The target is the PTS sugar transporter subunit IIBC from Schaalia, possibly a single domain of it: MEKEIAQALVDGLGGASNIAEIESCMVRIRVEVHNPLKVNDDALRVGPVIALVRVDEVIQIVAGEASEELAAHMLQLCKAQEENLSSVTAPRHAS

The starting antibody Fv, with heavy and light chains each numbered sequentially: VH: QVQLKESGPGILQPSQTLSLTCSFSGFSISASGFGASWIRQPSGKGLEWLAHITWKDDETYNPSLKSRLKISKDTSNNQVFLKITSVDTADTATYYCVQYPNYYWGQGTSVTVSS VL: DIVLTQSPGSLAVSLGQRATISCRASESVDIYDLDVLHWYQQKPGQPPKLLIYRATKRASGIPDRFSGSGSRTDFTLTINPVEADDVATYYCQQHVGLRYTFGAGTKLEIK

Modelled complex:
């Protein structure tokens, strides 16, 4: 299931609080993290994941055709975390 | 929070081997993605990269100095080492360890090779 | 190894003006479309301090008067406006192939 795989990827990346950005790029999920030393490479080898590439704080997960859907699910999971934090934490800056 | 501290002999004589230690706290150096470099700077001069080691024990070296350099680590003591053989006065510098990819620098340790 | 050429070697800029420092690489410094080019500030007696990482991103606590631009082989550090506290030497650095080479540095002075 893509949703269960997406949750495992978020957890392996150190949780939603460690994820700064997620995007898909063709056959890859590109994730910028806050602390790359919290990323567990073995935990990311799930489902359709073929390879991992690390470039500084950017983790690239090669998941082929599943990459776009997985990235979308991962983003939804992170946004749900942010909404829960926003309902409890400091108010947003108005522009 | 990562903290790095370099230690070394301070002063040594030409032809000796310089041994440097970088001690890490705040995380394990076996963590996925860990890397560390040694970088030196002679007084009033620029920064010179010497060597790098990763959590997977990949090692890279400055090619102009490679024959004299050895980087290594001891994960049980959370330390990274550099040895420079056959030193001379040109090796007088401040030596820094740097943790990548978090970009943390140690305070540096001064090394003088006196003739 | 990739050679980084900084220009100018030194510059003097009036307070409140713009300073521009160039770093040119002998080969592209991108890894999977990510430029692994960083900028450091160093004041005498201190270790270098990270200003900009991956060409354009400001490190934590760095004021927005510091900015980075460029890609692949041509990069620029801009300081605008220049303040007295910015007197320092600035270095670019790259790490393609796990080889962490530096430019020769640019000294910034207030005129």
């Amino acid at each position: 299931m893509e949703k269960e795989i997406a949750q495992a990827l978020v957890d392996g990346l150190g949780g939603a609080s460690n994820i700064a950005e997620i995007e898909s790029c063709m056959v890859r999920i590109r994730v910028e993290v806050h602390n790359p030393l919290k990323v567990n490479d073995d935990a990311l080898r799930v489902g359709p994941v073929i390879a991992l590439v690390r470039v500084d704080e950017v983790i690239q997960i090669v998941a082929g055709e599943a990459s776009e859907e997985l990235a979308a699910h991962m983003l939804q999971l992170c946004k749900a975390q942010e909404e829960n934090l926003s309902s409890v934490t400091a108010p947003r800056h108005a522009s | 929070q990562v903290q790095l501290k370099e230690s070394g002999p301070g002063i040594l004589q030409p032809s000796q081997t310089l041994s440097l230690t970088c001690s890490f706290s705040g995380f394990s150096i076996s963590a996925s993605g860990f890397g560390a470099s040694w970088i030196r700077q002679p007084s009033g001069k620029g920064l010179e990269w010497l060597a790098h080691i990763t959590w997977k024990d990949d090692e890279t070296y400055n090619p102009s100095l490679k024959s004299r350099l050895k980087i290594s680590k001891d994960t049980s003591n959370n330390q990274v080492f550099l040895k420079i053989t056959s030193v001379d006065t040109a090796d007088t510098a401040t030596y820094y360890c740097v943790q990548y990819p978090n970009y943390y620098w140690g305070q540096g340790t001064s090394v003088t090779v006196s003739s | 190894d990739i050679v980084l050429t900084q220009s100018p070697g030194s510059l003097a800029v009036s307070l409140g003006q713009r300073a521009t420092i160039s770093c040119r690489a002998s080969e592209s410094v991108d890894i999977y479309d990510l430029d692994v080019l960083h900028w450091y500030q160093q004041k005498p007696g201190q270790p270098p301090k990270l200003l900009i990482y991956r060409a354009t991103k400001r490190a934590s606590g760095i004021p927005d008067r510091f900015s980075g631009s460029g890609s692949r082989t041509d990069f620029t550090l801009t300081i605008n406006p220049v303040e007295a506290d910015d007197v320092a030497t600035y270095y670019c650095q790259q790490h393609v192939g796990l080889r962490y080479t530096f430019g020769a540095g640019t000294k910034l002075e207030i005129k």

All structures and binding effects described here come from computation, and none has been measured.

Trial 1 makes two swaps, heavy p.Ser32Asp and light p.Ile31Gln. The CDR-H1 serine only grazes the target around Leu37 and Asp41, while the CDR-L1 isoleucine rests against target Val55. The predicted effect is positive, and the variant becomes the working design. Heavy Asp32 hydrogen-bonds to the backbone of target Asp41 despite their like charges, and heavy Ala31 meets target Leu37. Light Gln31 hardly reaches Val55; light Tyr32 picks up that contact but loses a backbone hydrogen bond to target Arg30. The aspartate's bond may explain the gain, though neither swap is tested alone.

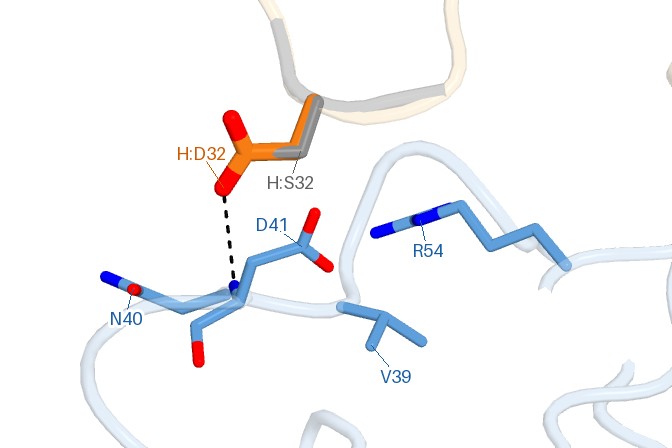
Heavy p.Ser32Asp near target Val39, Asn40, Asp41 and Arg54, with the old side chain gray, the new one orange and target residues blue. Only one of the repeated predictions is pictured each time, with dashes for its possible hydrogen bonds; some don't hold up in repeat predictions, and the text doesn't count them.

Trial 2 pairs light p.Tyr32Leu with light p.Leu34Phe in CDR-L1. The tyrosine covers target Val53 and Val55 and has a backbone hydrogen bond with Gln60; the leucine lies against target Val55 and Val58. The variant scores far below the working design. Light Leu32 keeps the valine contacts without the hydrogen bond, light Phe34 meets target Arg30 and Val58, and light Arg54 loses Val58. The new shapes probably fit these strands poorly, hydrophobic though they are.

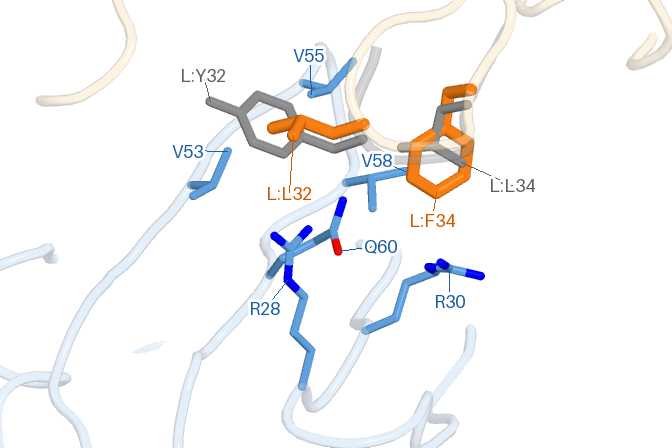
Light p.Tyr32Leu and p.Leu34Phe with target Arg30, Val53, Val55, Val58 and Gln60.

Trial 3 introduces heavy p.Tyr103Leu in CDR-H3 and light p.His95Asn in CDR-L3. Both original residues hydrogen-bond to target Asp56. By the model, this variant is far less likely to bind. It cannot be placed reliably, so its contacts are unknown. Leucine cannot replace a hydroxyl and asparagine is shorter than histidine, which may leave Asp56 short of partners.

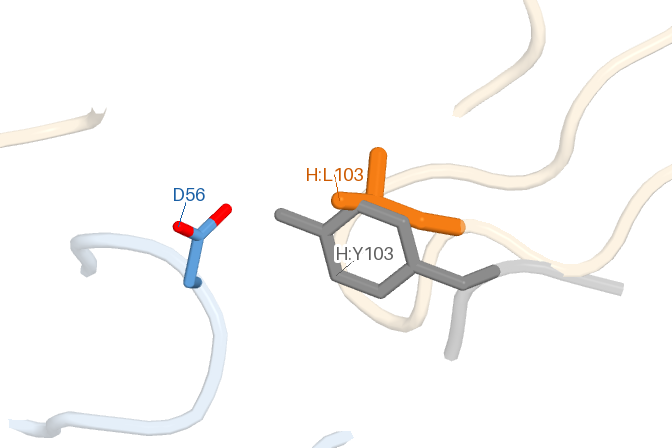
Heavy p.Tyr103Leu beside target Asp56, overlaid on the earlier design's pose.

Trial 4 combines light p.Leu34Asn and light p.Arg54Asn. The leucine touches target Val55 and Val58, while the CDR-L2 arginine forms salt bridges with target Glu32 and Glu57 and leans on Val58. The predicted effect is strongly negative. No dependable binding arrangement emerges. Removing a positive charge from an acidic patch is a plausible cause, although this pair does not separate the swaps.

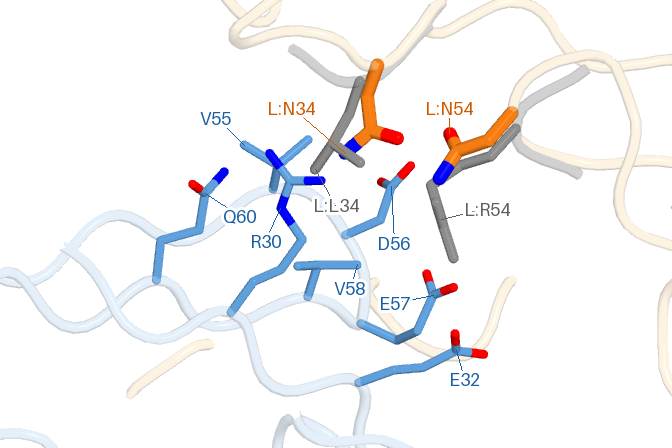
Light p.Arg54Asn and p.Leu34Asn on the earlier design's pose, with target Glu32, Val55, Glu57 and Val58.

In trial 5, the swaps are heavy p.Asp32Val and heavy p.Gln99Val. The aspartate bonds to the backbone of target Asp41, and the CDR-H3 glutamine just brushes target Leu37. The result scores well below the working design, a large drop. Its position on the target is uncertain. Valine's side chain cannot hydrogen-bond, so losing the link to Asp41 may contribute.

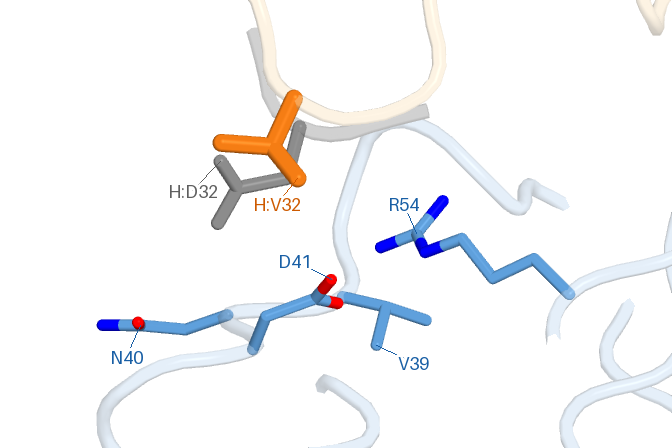
Heavy p.Asp32Val with target Val39, Asn40, Asp41 and Arg54.

Trial 6 tests light p.Tyr32Phe with light p.Arg54Trp. The tyrosine contacts target Val53, Val55 and Gln60, and the arginine pairs with target Glu32 and Glu57. Binding is much less likely, by the model, and no trustworthy complex is obtained. Phenylalanine removes only a hydroxyl, whereas tryptophan puts a bulky neutral ring in place of a charge, making it the likelier culprit on chemical grounds.

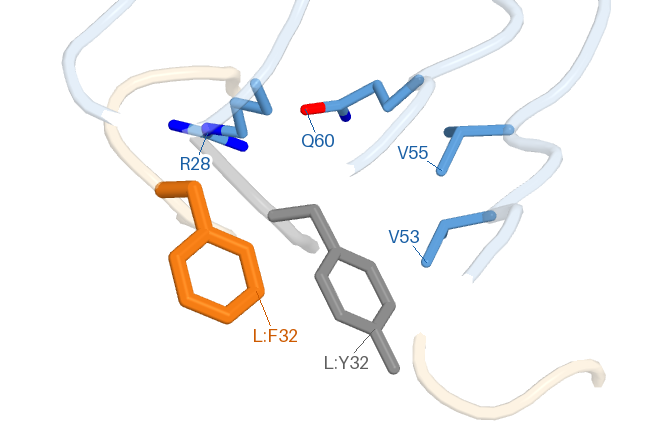
Light p.Tyr32Phe superimposed on the earlier design's pose, near target Arg28, Val53, Val55 and Gln60.

Trial 7 brings in heavy p.Asn102Asp and light p.Tyr53Lys. The CDR-H3 asparagine hydrogen-bonds to target Asn35 and sits against Pro36 and Leu37; the framework tyrosine lies along target Glu57. The pair scores far below the working design. Light Lys53 gains a salt bridge with Glu57, but heavy Asp102 loses the hydrogen bond and most of its packing, and light Tyr32 slips off target Val55. A charge beside nonpolar Pro36 and Leu37 may cost more than the new bridge returns.

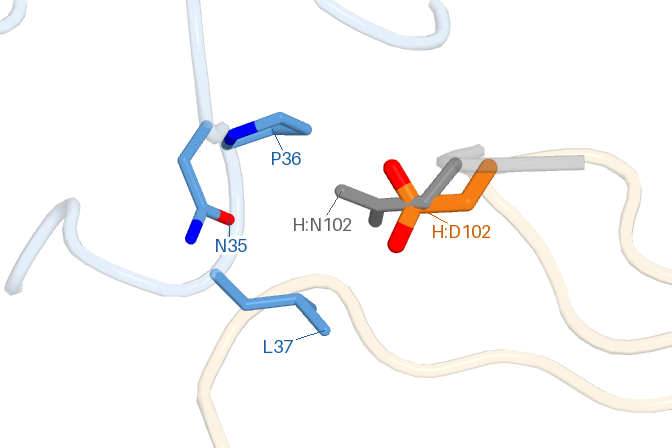
Heavy p.Asn102Asp beside target Asn35, Pro36 and Leu37.

Trial 8 makes light p.Asp33Glu in CDR-L1 and light p.Lys57His in CDR-L2. The aspartate scarcely reaches target Arg30, and the lysine forms a salt bridge with target Glu32. The predicted effect is about neutral, so the working design stays. The longer light Glu33 bridges to Arg30, while light His57 has no lasting contact. One ion pair seems to be traded for another.

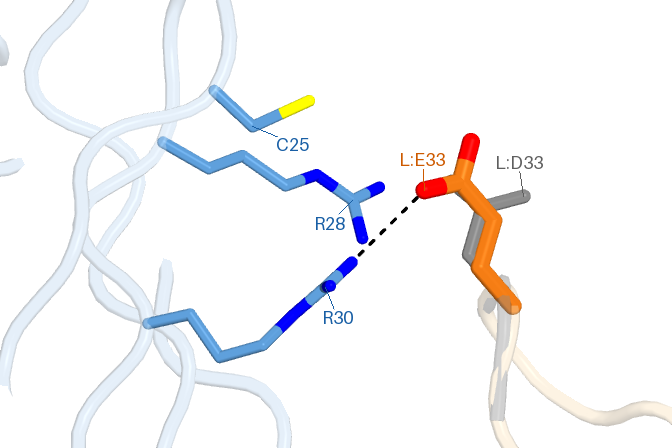
Light p.Asp33Glu with target Cys25, Arg28 and Arg30.

Trial 9 joins heavy p.Phe27Ile to heavy p.Asn102Leu. The CDR-H1 phenylalanine touches target Leu37, and the asparagine contacts target Asn35, Pro36 and Leu37. This variant scores above the working design and replaces it. Heavy Ile27 keeps Leu37, and heavy Leu102 keeps Pro36 and Leu37 while giving up the bond to Asn35. Heavy Pro101 now also reaches Leu37, and heavy Tyr100 packs against target Asp56 and bonds to its backbone. Aliphatic side chains may seat the loops better on this nonpolar patch, with either swap possibly responsible.

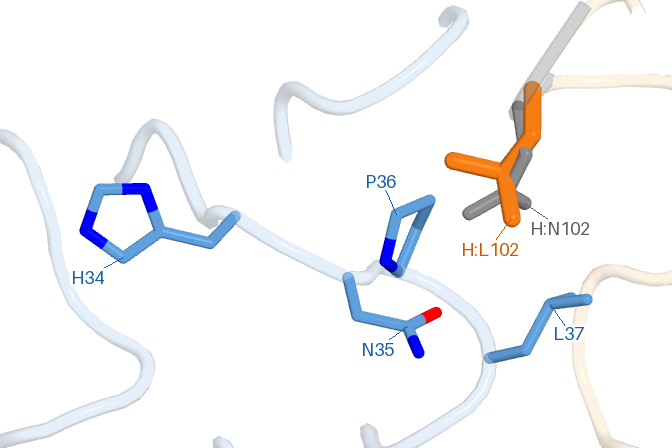
Heavy p.Asn102Leu near target His34, Asn35, Pro36 and Leu37.

Trial 10 applies heavy p.Pro101Val and light p.Arg54Leu. The CDR-H3 proline nestles against target Pro36, Leu37 and Asp56; the arginine here bridges to target Glu32 and touches Val58. A large negative effect is predicted, and the model settles on no clear placement. Valine may loosen a loop that proline holds in shape, and leucine cannot make the salt bridge.

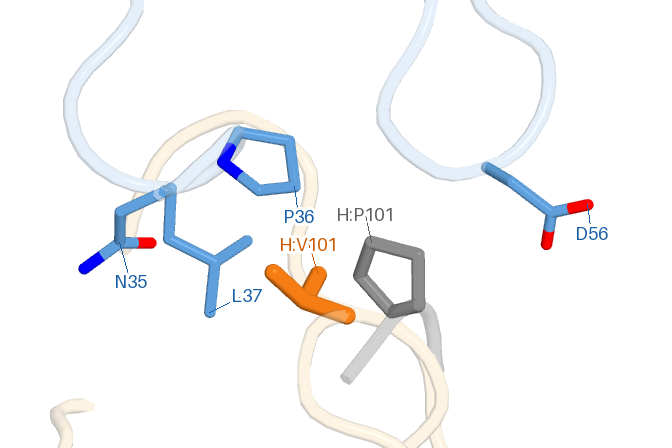
Heavy p.Pro101Val laid over the earlier design's pose, with target Asn35, Pro36, Leu37 and Asp56.

Trial 11 consists of light p.Gln31Tyr and light p.His95Tyr. The glutamine skims target Val55, and the histidine hydrogen-bonds to target Asp56. The variant is less likely to bind, by the model. Both tyrosines pack against Val55, and light Tyr95 still bonds to Asp56, but heavy Tyr100 loses its hold on that residue. The larger ring at light 95 may crowd out its heavy-chain neighbour.

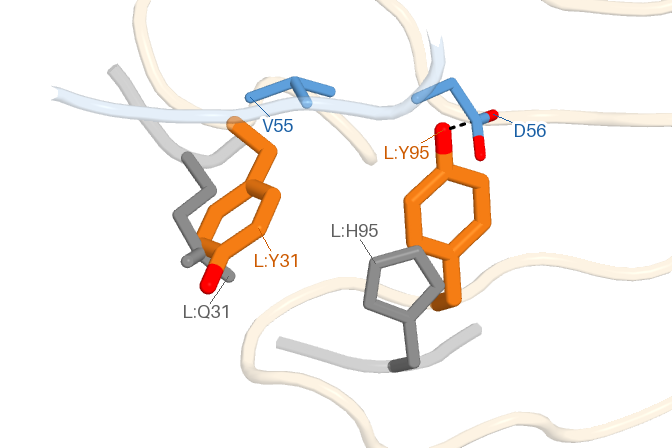
Light p.His95Tyr and p.Gln31Tyr beside target Val55 and Asp56.

Trial 12 tries heavy p.Asp32Thr with light p.Tyr53Val, replacing the residues that bond to the target's Asp41 backbone and lie along its Glu57. It scores far below the working design. Both new side chains make only glancing contact, heavy Tyr100 loses target Asp56, and heavy Pro101 loses target Leu37. Fresh packing elsewhere, such as heavy Leu102 on target Asn35, apparently cannot offset the missing hydrogen bonds and aromatic surface.

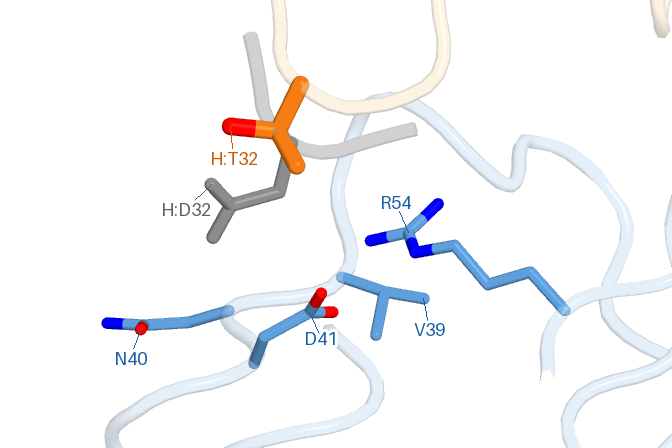
Heavy p.Asp32Thr near target Val39, Asn40, Asp41 and Arg54.

Trial 13 couples heavy p.Ala31Tyr with heavy p.Pro101Phe. The alanine is now only marginally in touch with target Leu37, while the proline meets target Pro36, Leu37 and Asp56. The predicted effect is sharply negative. The complex is too uncertain to yield contacts. The rings may not fit, or CDR-H3 may depend on its proline, which would also agree with trial 10.

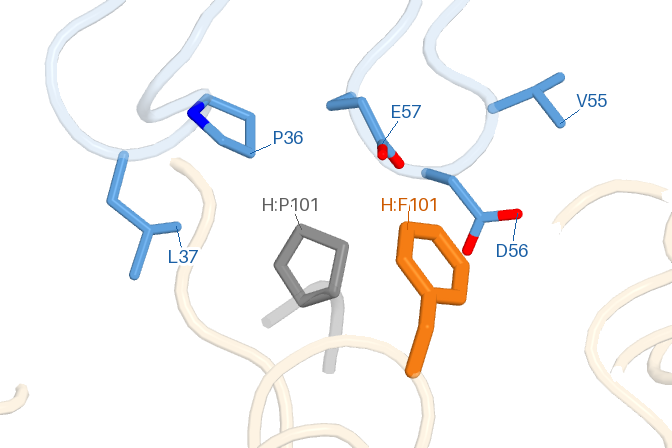
Heavy p.Pro101Phe on the earlier design's pose, among target Pro36, Leu37, Val55, Asp56 and Glu57.

Trial 14 makes light p.Gln31Trp and light p.Tyr100Trp. The glutamine grazes target Val55, and the CDR-L3 tyrosine has no consistent contact with the target. By the model, the variant is more likely to bind, and both swaps enter the working design. Light Trp31 rests on Val55, while light Trp100 still makes no stable contact. A broad ring over the valine is a plausible benefit, but tyrosine also reaches it in trial 11 without a net gain, and light Trp100 could help indirectly.

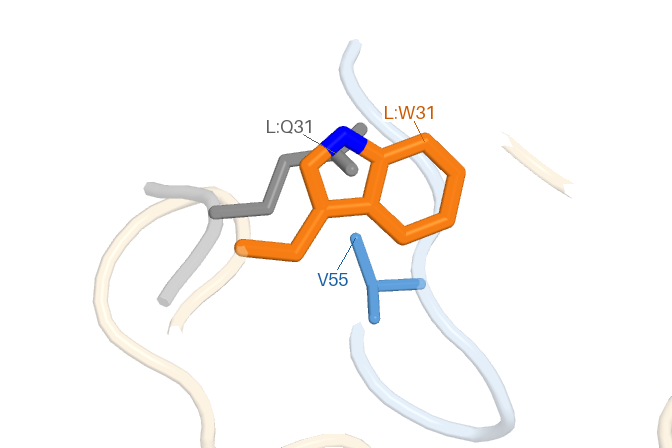
Light p.Gln31Trp beside target Val55.

Trial 15 combines heavy p.Asp32Ser and heavy p.Leu102Ser. The aspartate bonds to target Asp41; the leucine covers target Pro36 and Leu37 and now shares a backbone-to-backbone hydrogen bond with target Ala94. The combination scores far below the working design. Heavy Ser32 merely brushes the surface and heavy Ser102 holds no contact, although heavy Tyr100 and light His38 gain hydrogen bonds to target Asp56. Serine is probably too small to do either predecessor's job.

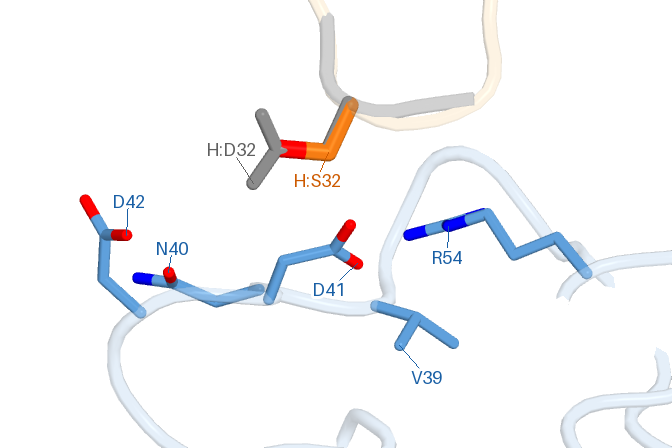
Heavy p.Asp32Ser with target Val39, Asn40, Asp41, Asp42 and Arg54.

Trial 16 pairs heavy p.Tyr104His with light p.Leu34Asn. The CDR-H3 tyrosine touches target Ala94, and the leucine touches target Val55 and Val58. The variant scores about level with the working design, which is kept. Heavy His104 lets go of the target. Light Asn34 retains both valines and hydrogen-bonds to target Arg30, which now lies near the like-charged light Arg54. Tolerance of asparagine here suggests that the arginine swap drives the loss in trial 4, though the backgrounds differ.

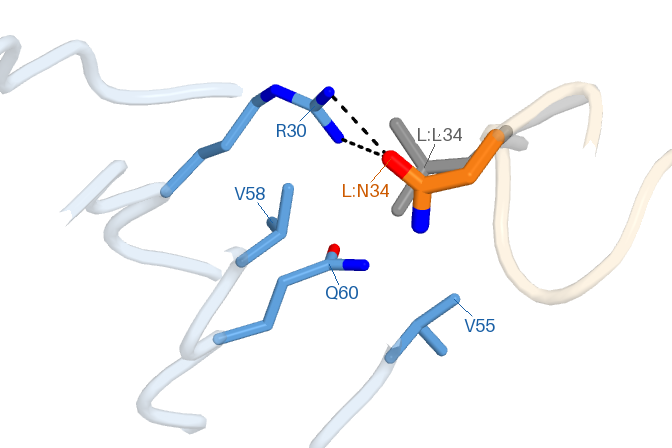
Light p.Leu34Asn near target Arg30, Val55, Val58 and Gln60.

Trial 17 introduces heavy p.Asp32Ser and light p.Trp100Tyr. The aspartate holds the backbone of target Asp41, and the tryptophan has no regular target contact. The predicted effect is negative, and neither swap is kept. Heavy Ser32 makes only faint contacts and light Tyr100 no steady ones. Heavy Trp55 loses target Arg54 and light Arg54 loses target Asp56, while heavy Tyr100 gains a bond to Asp56. Losing the Asp41 bond is the simplest explanation, though an indirect role for light Trp100 remains possible.

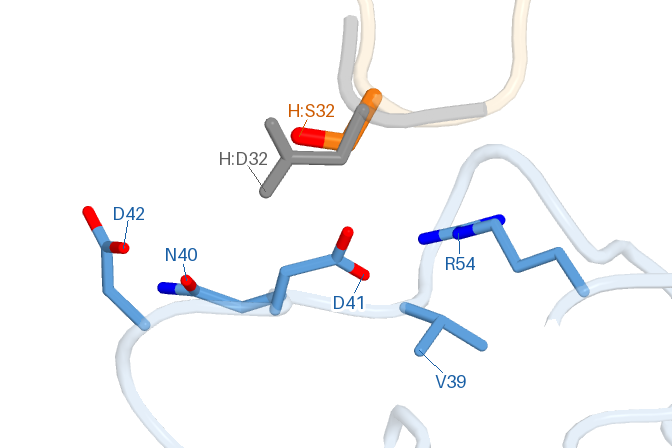
Heavy p.Asp32Ser alongside target Val39, Asn40, Asp41, Asp42 and Arg54.

The best design overall is that of trial 14, which scores far above the start and has a confidently predicted interface. It carries heavy p.Phe27Ile, p.Ser32Asp and p.Asn102Leu, with light p.Ile31Trp and p.Tyr100Trp.

Its sequence: VH: QVQLKESGPGILQPSQTLSLTCSFSGISISADGFGASWIRQPSGKGLEWLAHITWKDDETYNPSLKSRLKISKDTSNNQVFLKITSVDTADTATYYCVQYPLYYWGQGTSVTVSS VL: DIVLTQSPGSLAVSLGQRATISCRASESVDWYDLDVLHWYQQKPGQPPKLLIYRATKRASGIPDRFSGSGSRTDFTLTINPVEADDVATYYCQQHVGLRWTFGAGTKLEIK

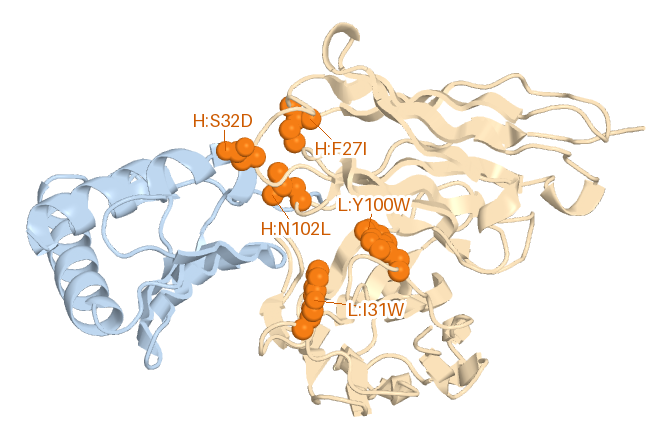
The whole final complex, with the target pale blue, the binder pale orange and side chains that differ from the start as orange spheres.

Against this target, the predictions favor nonpolar cover for two patches: heavy Ile27, Pro101 and Leu102 over target Pro36 and Leu37, and light Trp31, Tyr32 and Leu34 over target Val53, Val55 and Val58. Target Asp56 is best served by hydrogen bonds from heavy Tyr100, heavy Tyr103 and light His95. The acidic patch at target Glu32 and Glu57 suits a positive arginine at light 54, with an aromatic tyrosine at light 53. At heavy 32, the favored residue is aspartate, bonded to the target's Asp41 backbone. Light 33, 34 and 57 and heavy 104 appear to allow some variation.

Because every swap comes paired, these preferences are inferences. The predictions argue against removing light Arg54, heavy Pro101 or heavy Asp32, placing an acidic or very small polar residue at heavy 102, and stripping or crowding the partners of target Asp56. They favor a new contact only when the main ones around it survive.